The target is 3-oxoadipate enol-lactonase from Alphaproteobacteria.

Target sequence: MPIATASDGCPINYQVEGPASAPALMLCNSLGTNLHMWDEQATLWSQHFRLIRYDRRGHGQSGAPKGPYTMDMLGRDALAVADAAGARTFNWCGLSMGGMVGQWMGANARDRVQRLVLSNTHYYYDDKQPWNDRIKFARDNGLAKLSGPQMERWFTAAFRERSPQAVNKIVEMFVATKLDGFLGCCEAVRDMDFRASTPTITAPAMVIVGSKDPATLPEYGEAIHKMIKGSKITSFEAAHLSNVEQPKPYGEAVLNFLTEK

Starting nanobody, the binder, numbered sequentially along its chain: QVQLAESGGGLVQAGGSLRLSCAASGRTDKIKDMGWFRQAPGKERDFVAGIIFLIGKTYYADSVKGRFTITRDNYKNTLYLQMDSLKPEDTAVYYCKGDTIDPDSFVISEVWGQGTLVTVSS

Predicted starting complex, target first:
């Protein structure tokens, strides 16, 4: 697995697949996952794109320096991956925290981003206390104890019952996340404020919501859709990890958007 | 509105075995993990074994590793502690604990059973 080097020296694990001459597509994860979060879409998307997946700092096979982290830092990490992969321009699909980094990309790296998919995400938390509570919980109890409540937010009860192996794959990624990296990412999410910058995004964009998502409410996506002029919005009957819960419709909707003329 | 009831305590000779049960009733769908604790006379309550329901991961105090086994029967809402190779030092009141964790606030609420006495004679 190749390594990109972030500006502070943090090693970032990444993977490239698909035709070398195809348009690039960068994938950015939810907090507490690794690049395999996208496995259910990878076969389809790598037929059409040069598919670039990476482990966020603190996650998977990447380094895990102590935080705090910022969305600026995490956005620059993604640019370091794009540069190492030879992708001067790229399409973006980000879910949750990956959609937050995607908003940073669309506003701050406009000449690099072609089309932008912002999935199951938000743009600003005015009440910081829930994120402070999560930071304290994770610090005091560890990620294994957090995993149960986390999966209740990320998947509907029906999906957890019918697809326990899919849920367990995500649980394994979550509990394997380094605590310092998890906490640093929580701080980045808590402190982000895209209210001024998200409306400046001019790239063609699609917002995705999960109709059953309690972690990032459908109203958050509706607000982002209104902020980004000309953007599209679509919904899946799913909770937070909509790409895992609805893998085929999600994969096809993203492909159709990214390849439309 | 979760209640826990332990059973299976008693007197056993050193080297013997005993199986403790903890029946959960009420809003048991809210319990995310469970465990066993023990309190010897004149001592504080100590962790013995635990299980996180979602991932099935079990944890043991060093003093009981290899001798005690925690298991769960989801159908009966019952937690078990199989205690093998018992020692006089294992003599204690054994308590079952369940944790409920609010997925939005992450507030932990603990529920305890009344305890069951295990006496290990030499």
């Amino acid at each position: 697995m190749p390594i990109a080097t972030a500006s502070d020296g943090c090693p970032i694990n990444y993977q490239v697949e698909g035709p070398a001459s195809a348009p690039a597509l960068m994938l950015c994860n939810s907090l507490g996952t690794n690049l395999h979060m996208w496995d259910e879409q990878a076969t389809l998307w790598s037929q059409h794109f040069r598919l670039i997946r990476y482990d966020r700092r603190g996650h998977g096979q990447s380094g895990a320096p102590k935080g705090p982290y910022t969305m600026d830092m995490l956005g620059r990490d993604a640019l370091a991956v794009a540069d190492a992969a030879g992708a001067r321009t790229f399409n973006w699909c980000g879910l949750s925290m990956g959609g937050m980094v995607g908003q940073w990309m669309g506003a701050n790296a406009r000449d690099r981003v072609q089309r932008l998919v912002l999935s199951n995400t938000h743009y600003y938390y005015d009440d910081k206390q829930p994120w402070n509570d999560r930071i304290k919980f994770a610090r005091d109890n560890g990620l294994a104890k957090l995993s149960g409540p986390q999966m209740e937010r990320w998947f509907t009860a029906a999906f957890r019952e019918r697809s326990p192996q899919a849920v367990n794959k995500i649980v394994e990624m979550f509990v394997a996340t380094k605590l310092d990296g998890f906490l640093g990412c929580c701080e980045a999410v808590r402190d982000m404020d895209f209210r001024a910058s998200t409306p400046t995004i001019t790239a063609p964009a699609m917002v995705i919501v999960g109709s059953k998502d309690p972690a990032t409410l459908p109203e958050y996506g509706e607000a982002i859709h209104k902020m980004i002029k000309g953007s599209k919005i679509t919904s899946f009957e799913a909770a937070h990890l909509s790409n895992v819960e609805q893998p085929k419709p999600y994969g096809e909707a993203v492909l159709n958007f990214l390849t439309e003329k | 509105q979760v209640q826990l009831a332990e059973s299976g305590g008693g007197l056993v000779q050193a080297g013997g075995s005993l199986r403790l049960s903890c029946a959960a009733s009420g809003r048991t769908d809210k319990i995310k993990d469970m465990g066993w604790f023990r309190q010897a006379p004149g001592k504080e309550r100590d962790f013995v074994a635990g299980i996180i329901f979602l991932i099935g991961k079990t944890y043991y105090a060093d003093s009981v590793k290899g001798r005690f086994t925690i298991t769960r029967d989801n159908y009966k809402n019952t937690l078990y502690l199989q205690m093998d190779s018992l020692k006089p030092e294992d003599t204690a009141v054994y308590y079952c604990k369940g944790d409920t964790i609010d997925p939005d606030s992450f507030v932990i609420s603990e529920v305890w059973g009344q305890g069951t006495l295990v006496t290990v004679s030499s």

All structures and binding effects described here are model predictions, and none is an experimental finding.

With K57Y in its CDR2 loop, would the starting binder hold the target more firmly?

Prediction: No, far less firmly. The binder's Lys57 has no steady contact with the target, and the tyrosine variant cannot be placed on it with confidence. No lost contact explains the drop, though removing a charge or adding a bulky ring may disturb the loop. The starting sequence remains the working design.

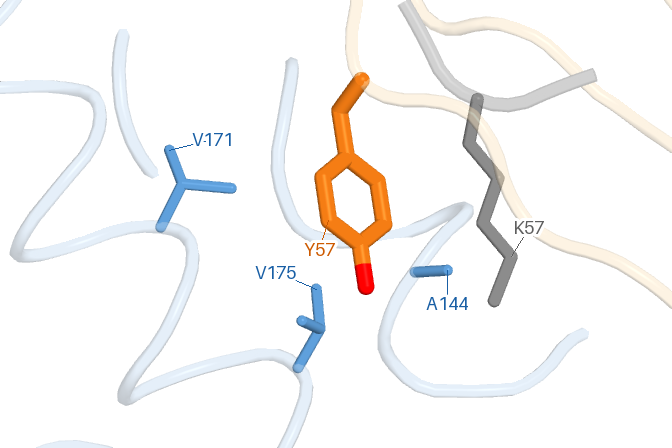
K57Y near target Ala144, Val171 and Val175, with the old side chain in gray, the new one in orange and target residues in blue. These views use one predicted model apiece and draw its polar contacts as dashes; the text counts only contacts that most of the models share.

Would the I55K variant, also altered in CDR2, bind less well than the working design?

Prediction: Yes, much less well. The binder's Ile55 rests against the target's Val171, whereas with lysine no reliable binding arrangement emerges. A long, charged side chain is probably a poor partner for this nonpolar spot. Ile55 stays.

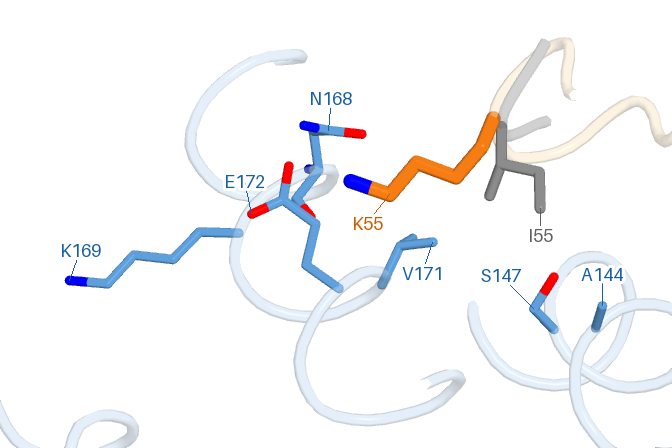
I55K with target Ala144, Ser147, Lys169, Val171 and Glu172.

Is F106R, in CDR3, bad news for binding?

Prediction: Yes, very bad news. The binder's Phe106 lies against Arg134, Phe137, Leu146 and Pro149 of the target, and the arginine variant finds no convincing fit. The likely trouble is a positive charge on a largely hydrophobic patch that already has an arginine beside it. The substitution is dropped.

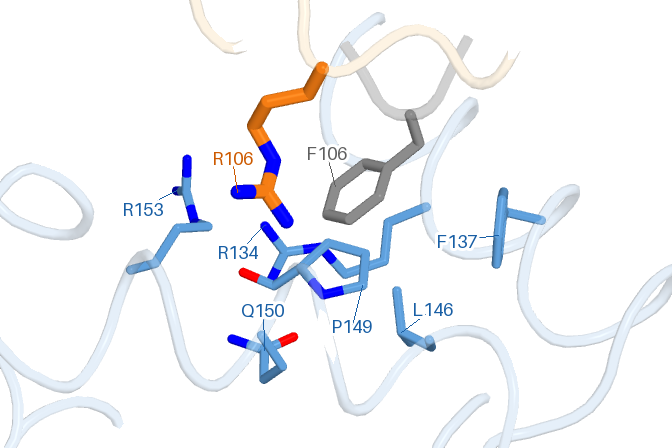
F106R with target Arg134, Phe137, Leu146, Pro149 and Arg153.

Would D29S/I55V, spanning CDR1 and CDR2, give the binder a firmer hold?

Prediction: Yes, a firmer one. Binder position 29 makes no lasting target contact as either aspartate or serine. At position 55, isoleucine's packing against target Val171 gives way to valine's light brush with Ala144, Ser147, Val171 and Val175. Elsewhere, the binder's Ile52 gains contact with target Lys145, and its Phe106 with target Asp133.

Valine, unlike lysine, keeps the site nonpolar, and its smaller size may let neighbouring residues settle closer. Because the substitutions arrive together, neither can take the credit alone. Both enter the working design.

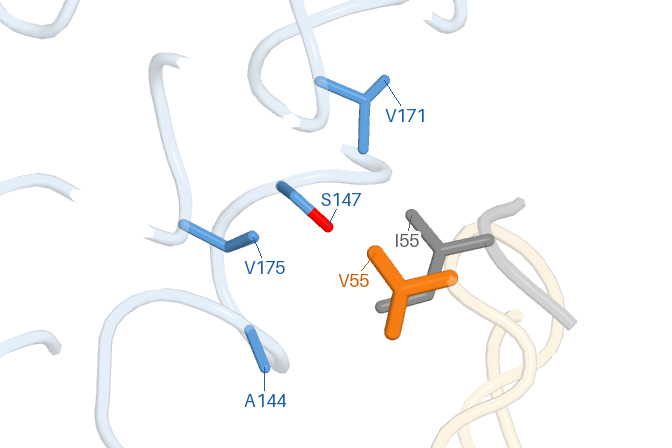
I55V with target Ala144, Ser147, Val171 and Val175.

Would the CDR3 variant P103W bind less well than this new working design?

Prediction: Yes, far less well. The binder's Pro103 sits against the target's Pro149 and Arg153, while tryptophan leaves the complex without a dependable structure. Proline is compact and restricts the backbone, so its replacement may both crowd the surface and loosen the loop. Pro103 is retained.

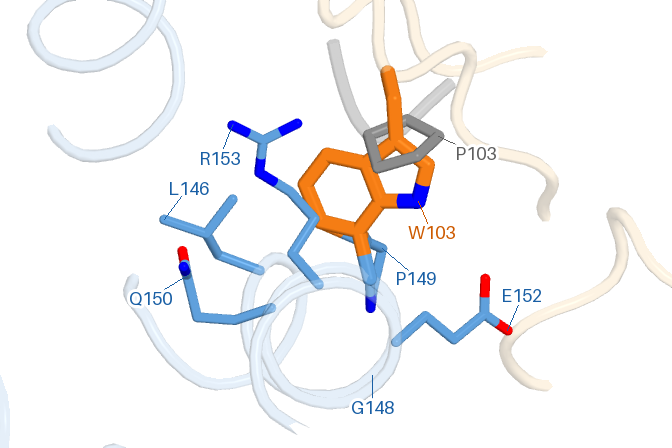
P103W with target Pro149, Glu152 and Arg153.

Does Y59L, in CDR2, spell trouble for binding?

Prediction: No, it is neither good nor bad news. The binder's Tyr59 only grazes target Ala144, and leucine keeps no steady contact at all. So marginal a touch apparently contributes little. With no clear gain, the working design keeps tyrosine.

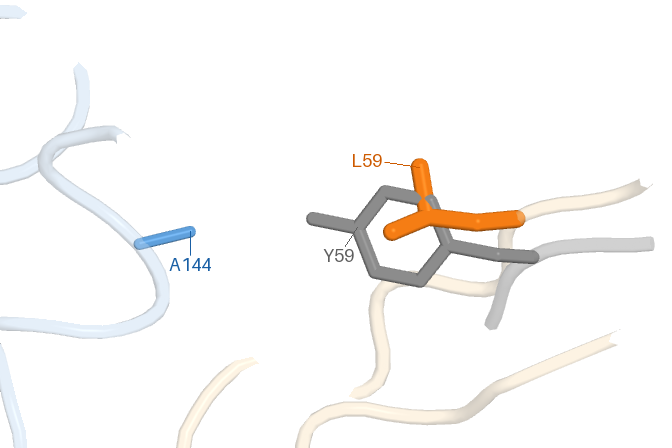
Y59L beside target Ala144.

If CDR2 carried L54Y, would the binder grip the target more firmly?

Prediction: No, less firmly. The binder's Leu54 nestles against target Ser147, Met151 and Val171. Tyrosine keeps Met151, trades the other two for Gly148, and forms a hydrogen bond to Arg160. That bond evidently does not compensate, perhaps because a long, flat ring fits here less snugly than a branched aliphatic side chain. Leu54 stays.

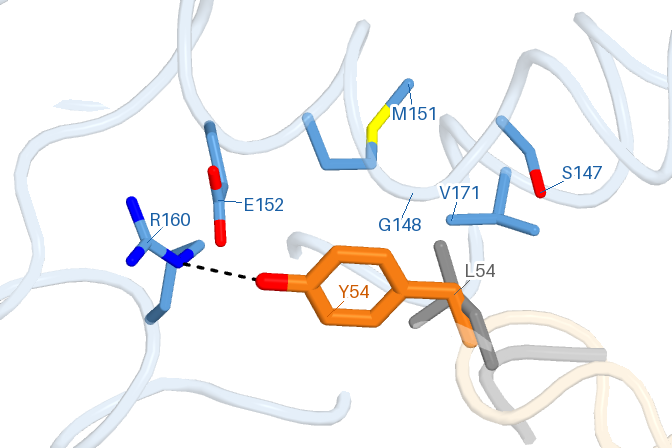
L54Y with target Ser147, Gly148, Met151, Arg160 and Val171.

Would I52M/I101L, with one substitution in CDR2 and one in CDR3, bind less well than the working design?

Prediction: Yes, much less well. The binder's Ile52 contacts target Ala144 and Lys145, and its Ile101 contacts Phe137, Lys145 and Pro149. The variant has no trustworthy placement. Both replacements are hydrophobic but lack isoleucine's branch next to the backbone, which suggests that shape matters at one or both sites. Neither is carried forward.

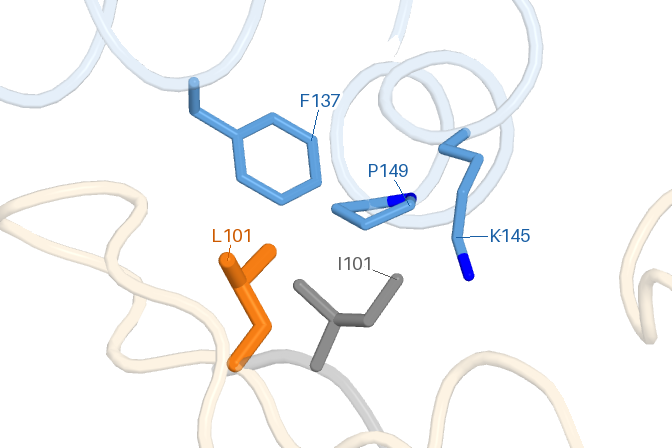
I101L with target Phe137, Lys145 and Pro149.

Is F106I, in CDR3, bad news for the binder's hold?

Prediction: No, it is good news. In the working design, Phe106 touches target Asp133, Arg134, Phe137 and Leu146. Isoleucine keeps the first three and gives up Leu146, while the binder's Pro103 picks up contact with target Glu152.

Taken with the arginine variant, this suggests that the position wants a nonpolar side chain but does not need a ring. A smaller residue may allow the loop to seat better. F106I joins the working design.

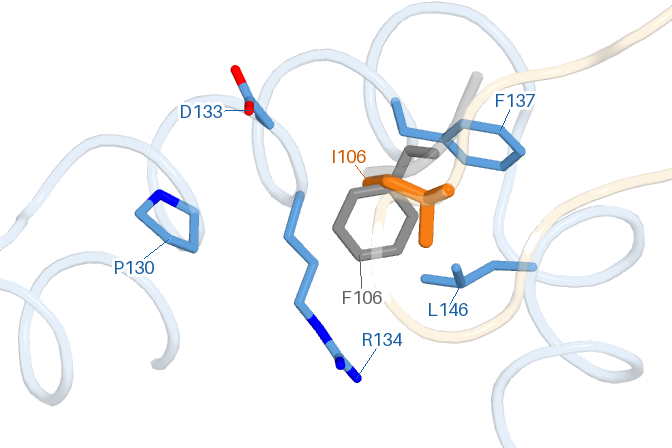
F106I with target Asp133, Arg134, Phe137 and Leu146.

Now that D29S/I55V/F106I is in place, would K57Y make the binder hold more firmly?

Prediction: No, far less firmly once again. The binder's Lys57 still has no regular partner on the target, and the variant again cannot be positioned reliably. The contacts leave this unexplained, but the penalty now appears in two backgrounds. Lysine is kept.

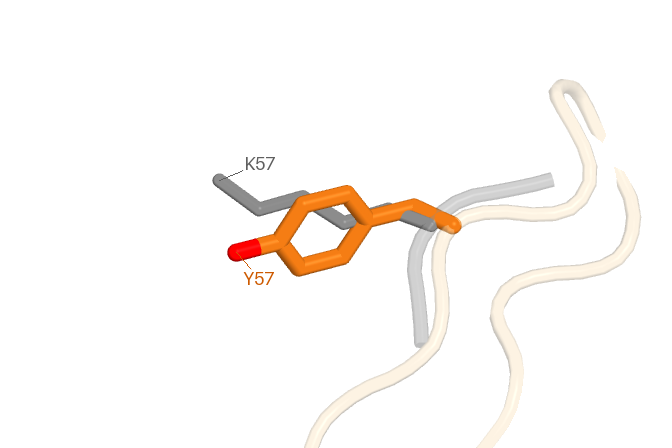
K57Y, with no target residue close enough to be drawn.

Would the double CDR2 variant I52S/K57Y bind less well than the working design?

Prediction: Yes, far less well. Serine removes most of the binder side chain that meets target Ala144 and Lys145, and no credible complex results. Since K57Y carries a large predicted penalty by itself, this variant says little about serine, except that it offers no rescue. Both substitutions are discarded.

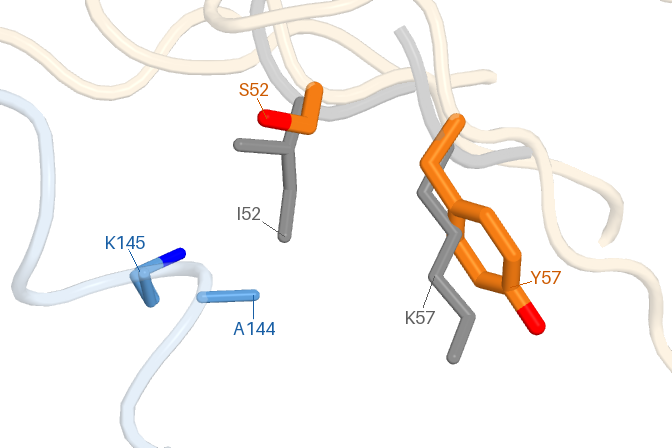
I52S/K57Y with target Ala144 and Lys145.

Would I52E/L54M, both in CDR2, be bad news for binding?

Prediction: Yes, very bad news. The binder's Ile52 covers target Ala144 and Lys145, and its Leu54 meets Ser147, Met151 and Val171. After the substitutions, the binder's position is uncertain. Glutamate might seem a natural partner for Lys145, but lysine also has a long hydrocarbon stem, which may be what isoleucine uses. Methionine could share the blame, and neither change is kept.

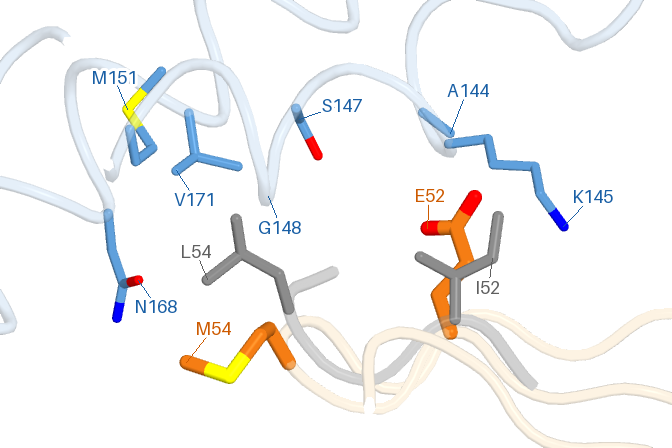
I52E/L54M with target Ala144, Lys145, Ser147, Met151 and Val171.

Would L54Y strengthen the hold now that the working design has Ile106?

Prediction: No, it weakens it here too. The binder's leucine touches target Ser147, Met151 and Val171, whereas tyrosine reaches Gly148, Met151, Val167 and Val171, this time without the hydrogen bond to Arg160. Touching more residues need not mean fitting better. Both tyrosine variants lose Ser147, which may reflect a poorer seat for the ring. Leu54 remains.

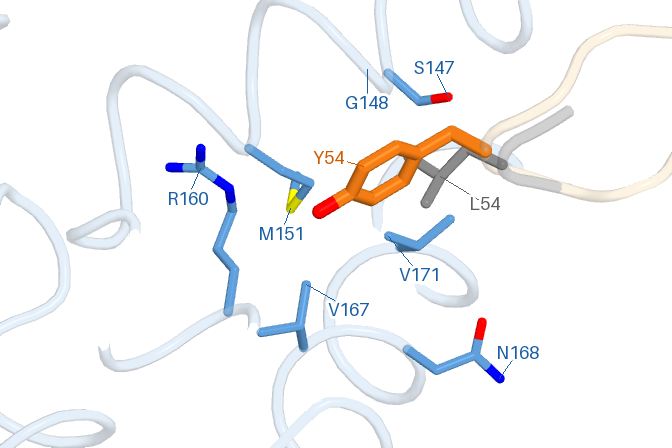
L54Y with target Ser147, Gly148, Met151, Val167 and Val171.

Would I52S on its own bind less well than the working design?

Prediction: Yes, much less well. Without the binder's Ile52 to lie against target Ala144 and Lys145, no reliable arrangement is found. Here the effect belongs to position 52 alone: a small, polar serine probably cannot fill the space or supply the nonpolar surface. The result is consistent with the earlier pairs that replaced this isoleucine, and the working design is unchanged.

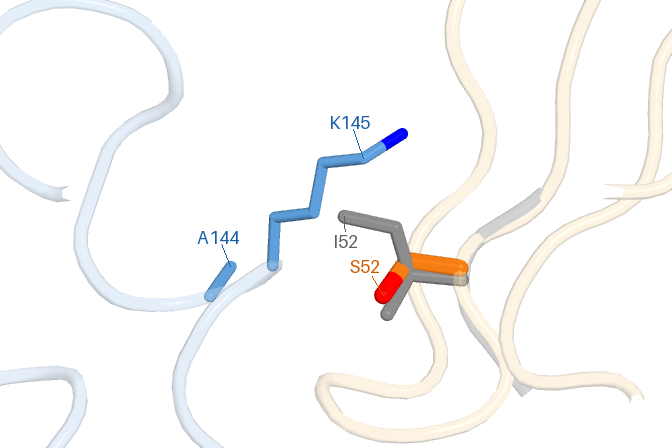
I52S with target Ala144 and Lys145.

Is the CDR3 pair D99N/I108T bad news for binding?

Prediction: Yes, very bad news. The binder's Asp99 forms a salt bridge with target Lys145, and its Ile108 leans on Phe137. Asparagine removes the charge, threonine shrinks the nonpolar surface, and the variant has no convincing placement. Either change could be responsible, and both are set aside.

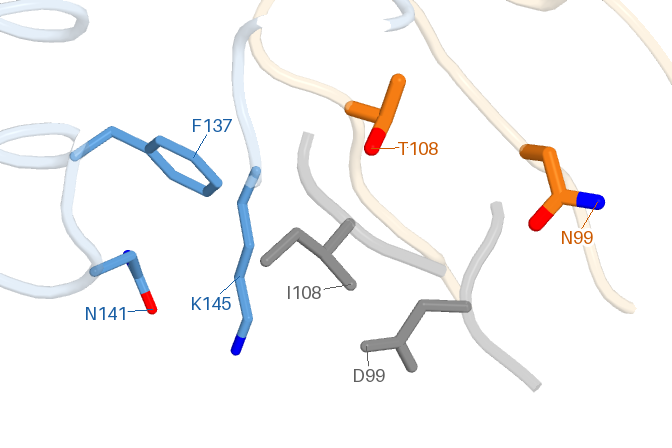
D99N/I108T with target Phe137, Asn141 and Lys145.

With D99P alone in CDR3, would the binder hold on more firmly?

Prediction: No, far less firmly. Proline cannot reproduce the salt bridge from the binder's Asp99 to target Lys145, and no dependable complex forms in the model. Both variants that remove this charge fare badly, which points to the ion pair, although proline may also distort the backbone. Asp99 stays.

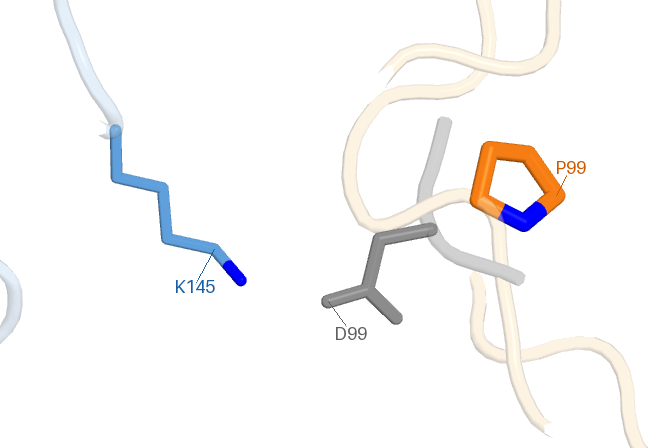
D99P with target Lys145.

Would the CDR1 variant K32D bind less well than the working design?

Prediction: No, it would bind better. The binder's Lys32 forms a salt bridge with target Glu152, and aspartate replaces that attraction with two negative charges close together. These contacts do not explain the gain. They show only that this particular salt bridge is dispensable in the model. K32D enters the working design.

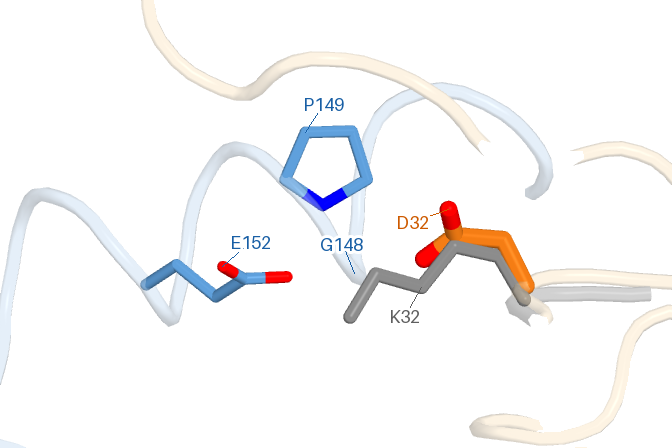
K32D with target Gly148, Pro149 and Glu152.

The best design overall carries D29S/K32D/I55V/F106I. It is predicted to bind far better than the starting nanobody, although confidence in its modelled interface is only moderate.

Final sequence: QVQLAESGGGLVQAGGSLRLSCAASGRTSKIDDMGWFRQAPGKERDFVAGIIFLVGKTYYADSVKGRFTITRDNYKNTLYLQMDSLKPEDTAVYYCKGDTIDPDSIVISEVWGQGTLVTVSS

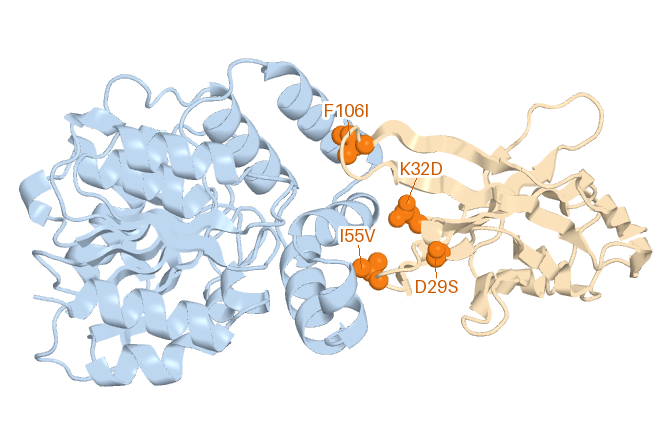
The whole final complex, with the target in pale blue, the binder in pale orange and side chains that differ from the start as orange spheres.

On this helical face of the target, the predictions favor compact nonpolar side chains supported by acidic ones. In the binder's CDR2, they favor Ile52 against target Ala144 and Lys145, and Leu54 against Ser147 and Val171. Valine suits position 55, though its support comes only from a pairing with Ser29. In CDR3, they favor Pro103 against target Pro149, Glu152 and Arg153, and Ile106 against Asp133, Arg134 and Phe137. The binder's Ile101 and Ile108 also pack against Phe137, but neither was changed alone.

Among charged binder residues, the predictions favor keeping Asp99 paired with target Lys145. Asp33 also pairs with Lys145, and Asp104 with Arg153, though neither was varied. Aspartate is preferred to lysine at position 32 for reasons the contacts do not reveal.

The substitutions to avoid, by these predictions, are positive charges at binder positions 55 and 106, large rings at 54 and 103, serine at 52, proline at 99, and tyrosine at 57, even though Lys57 makes no steady contact with the target.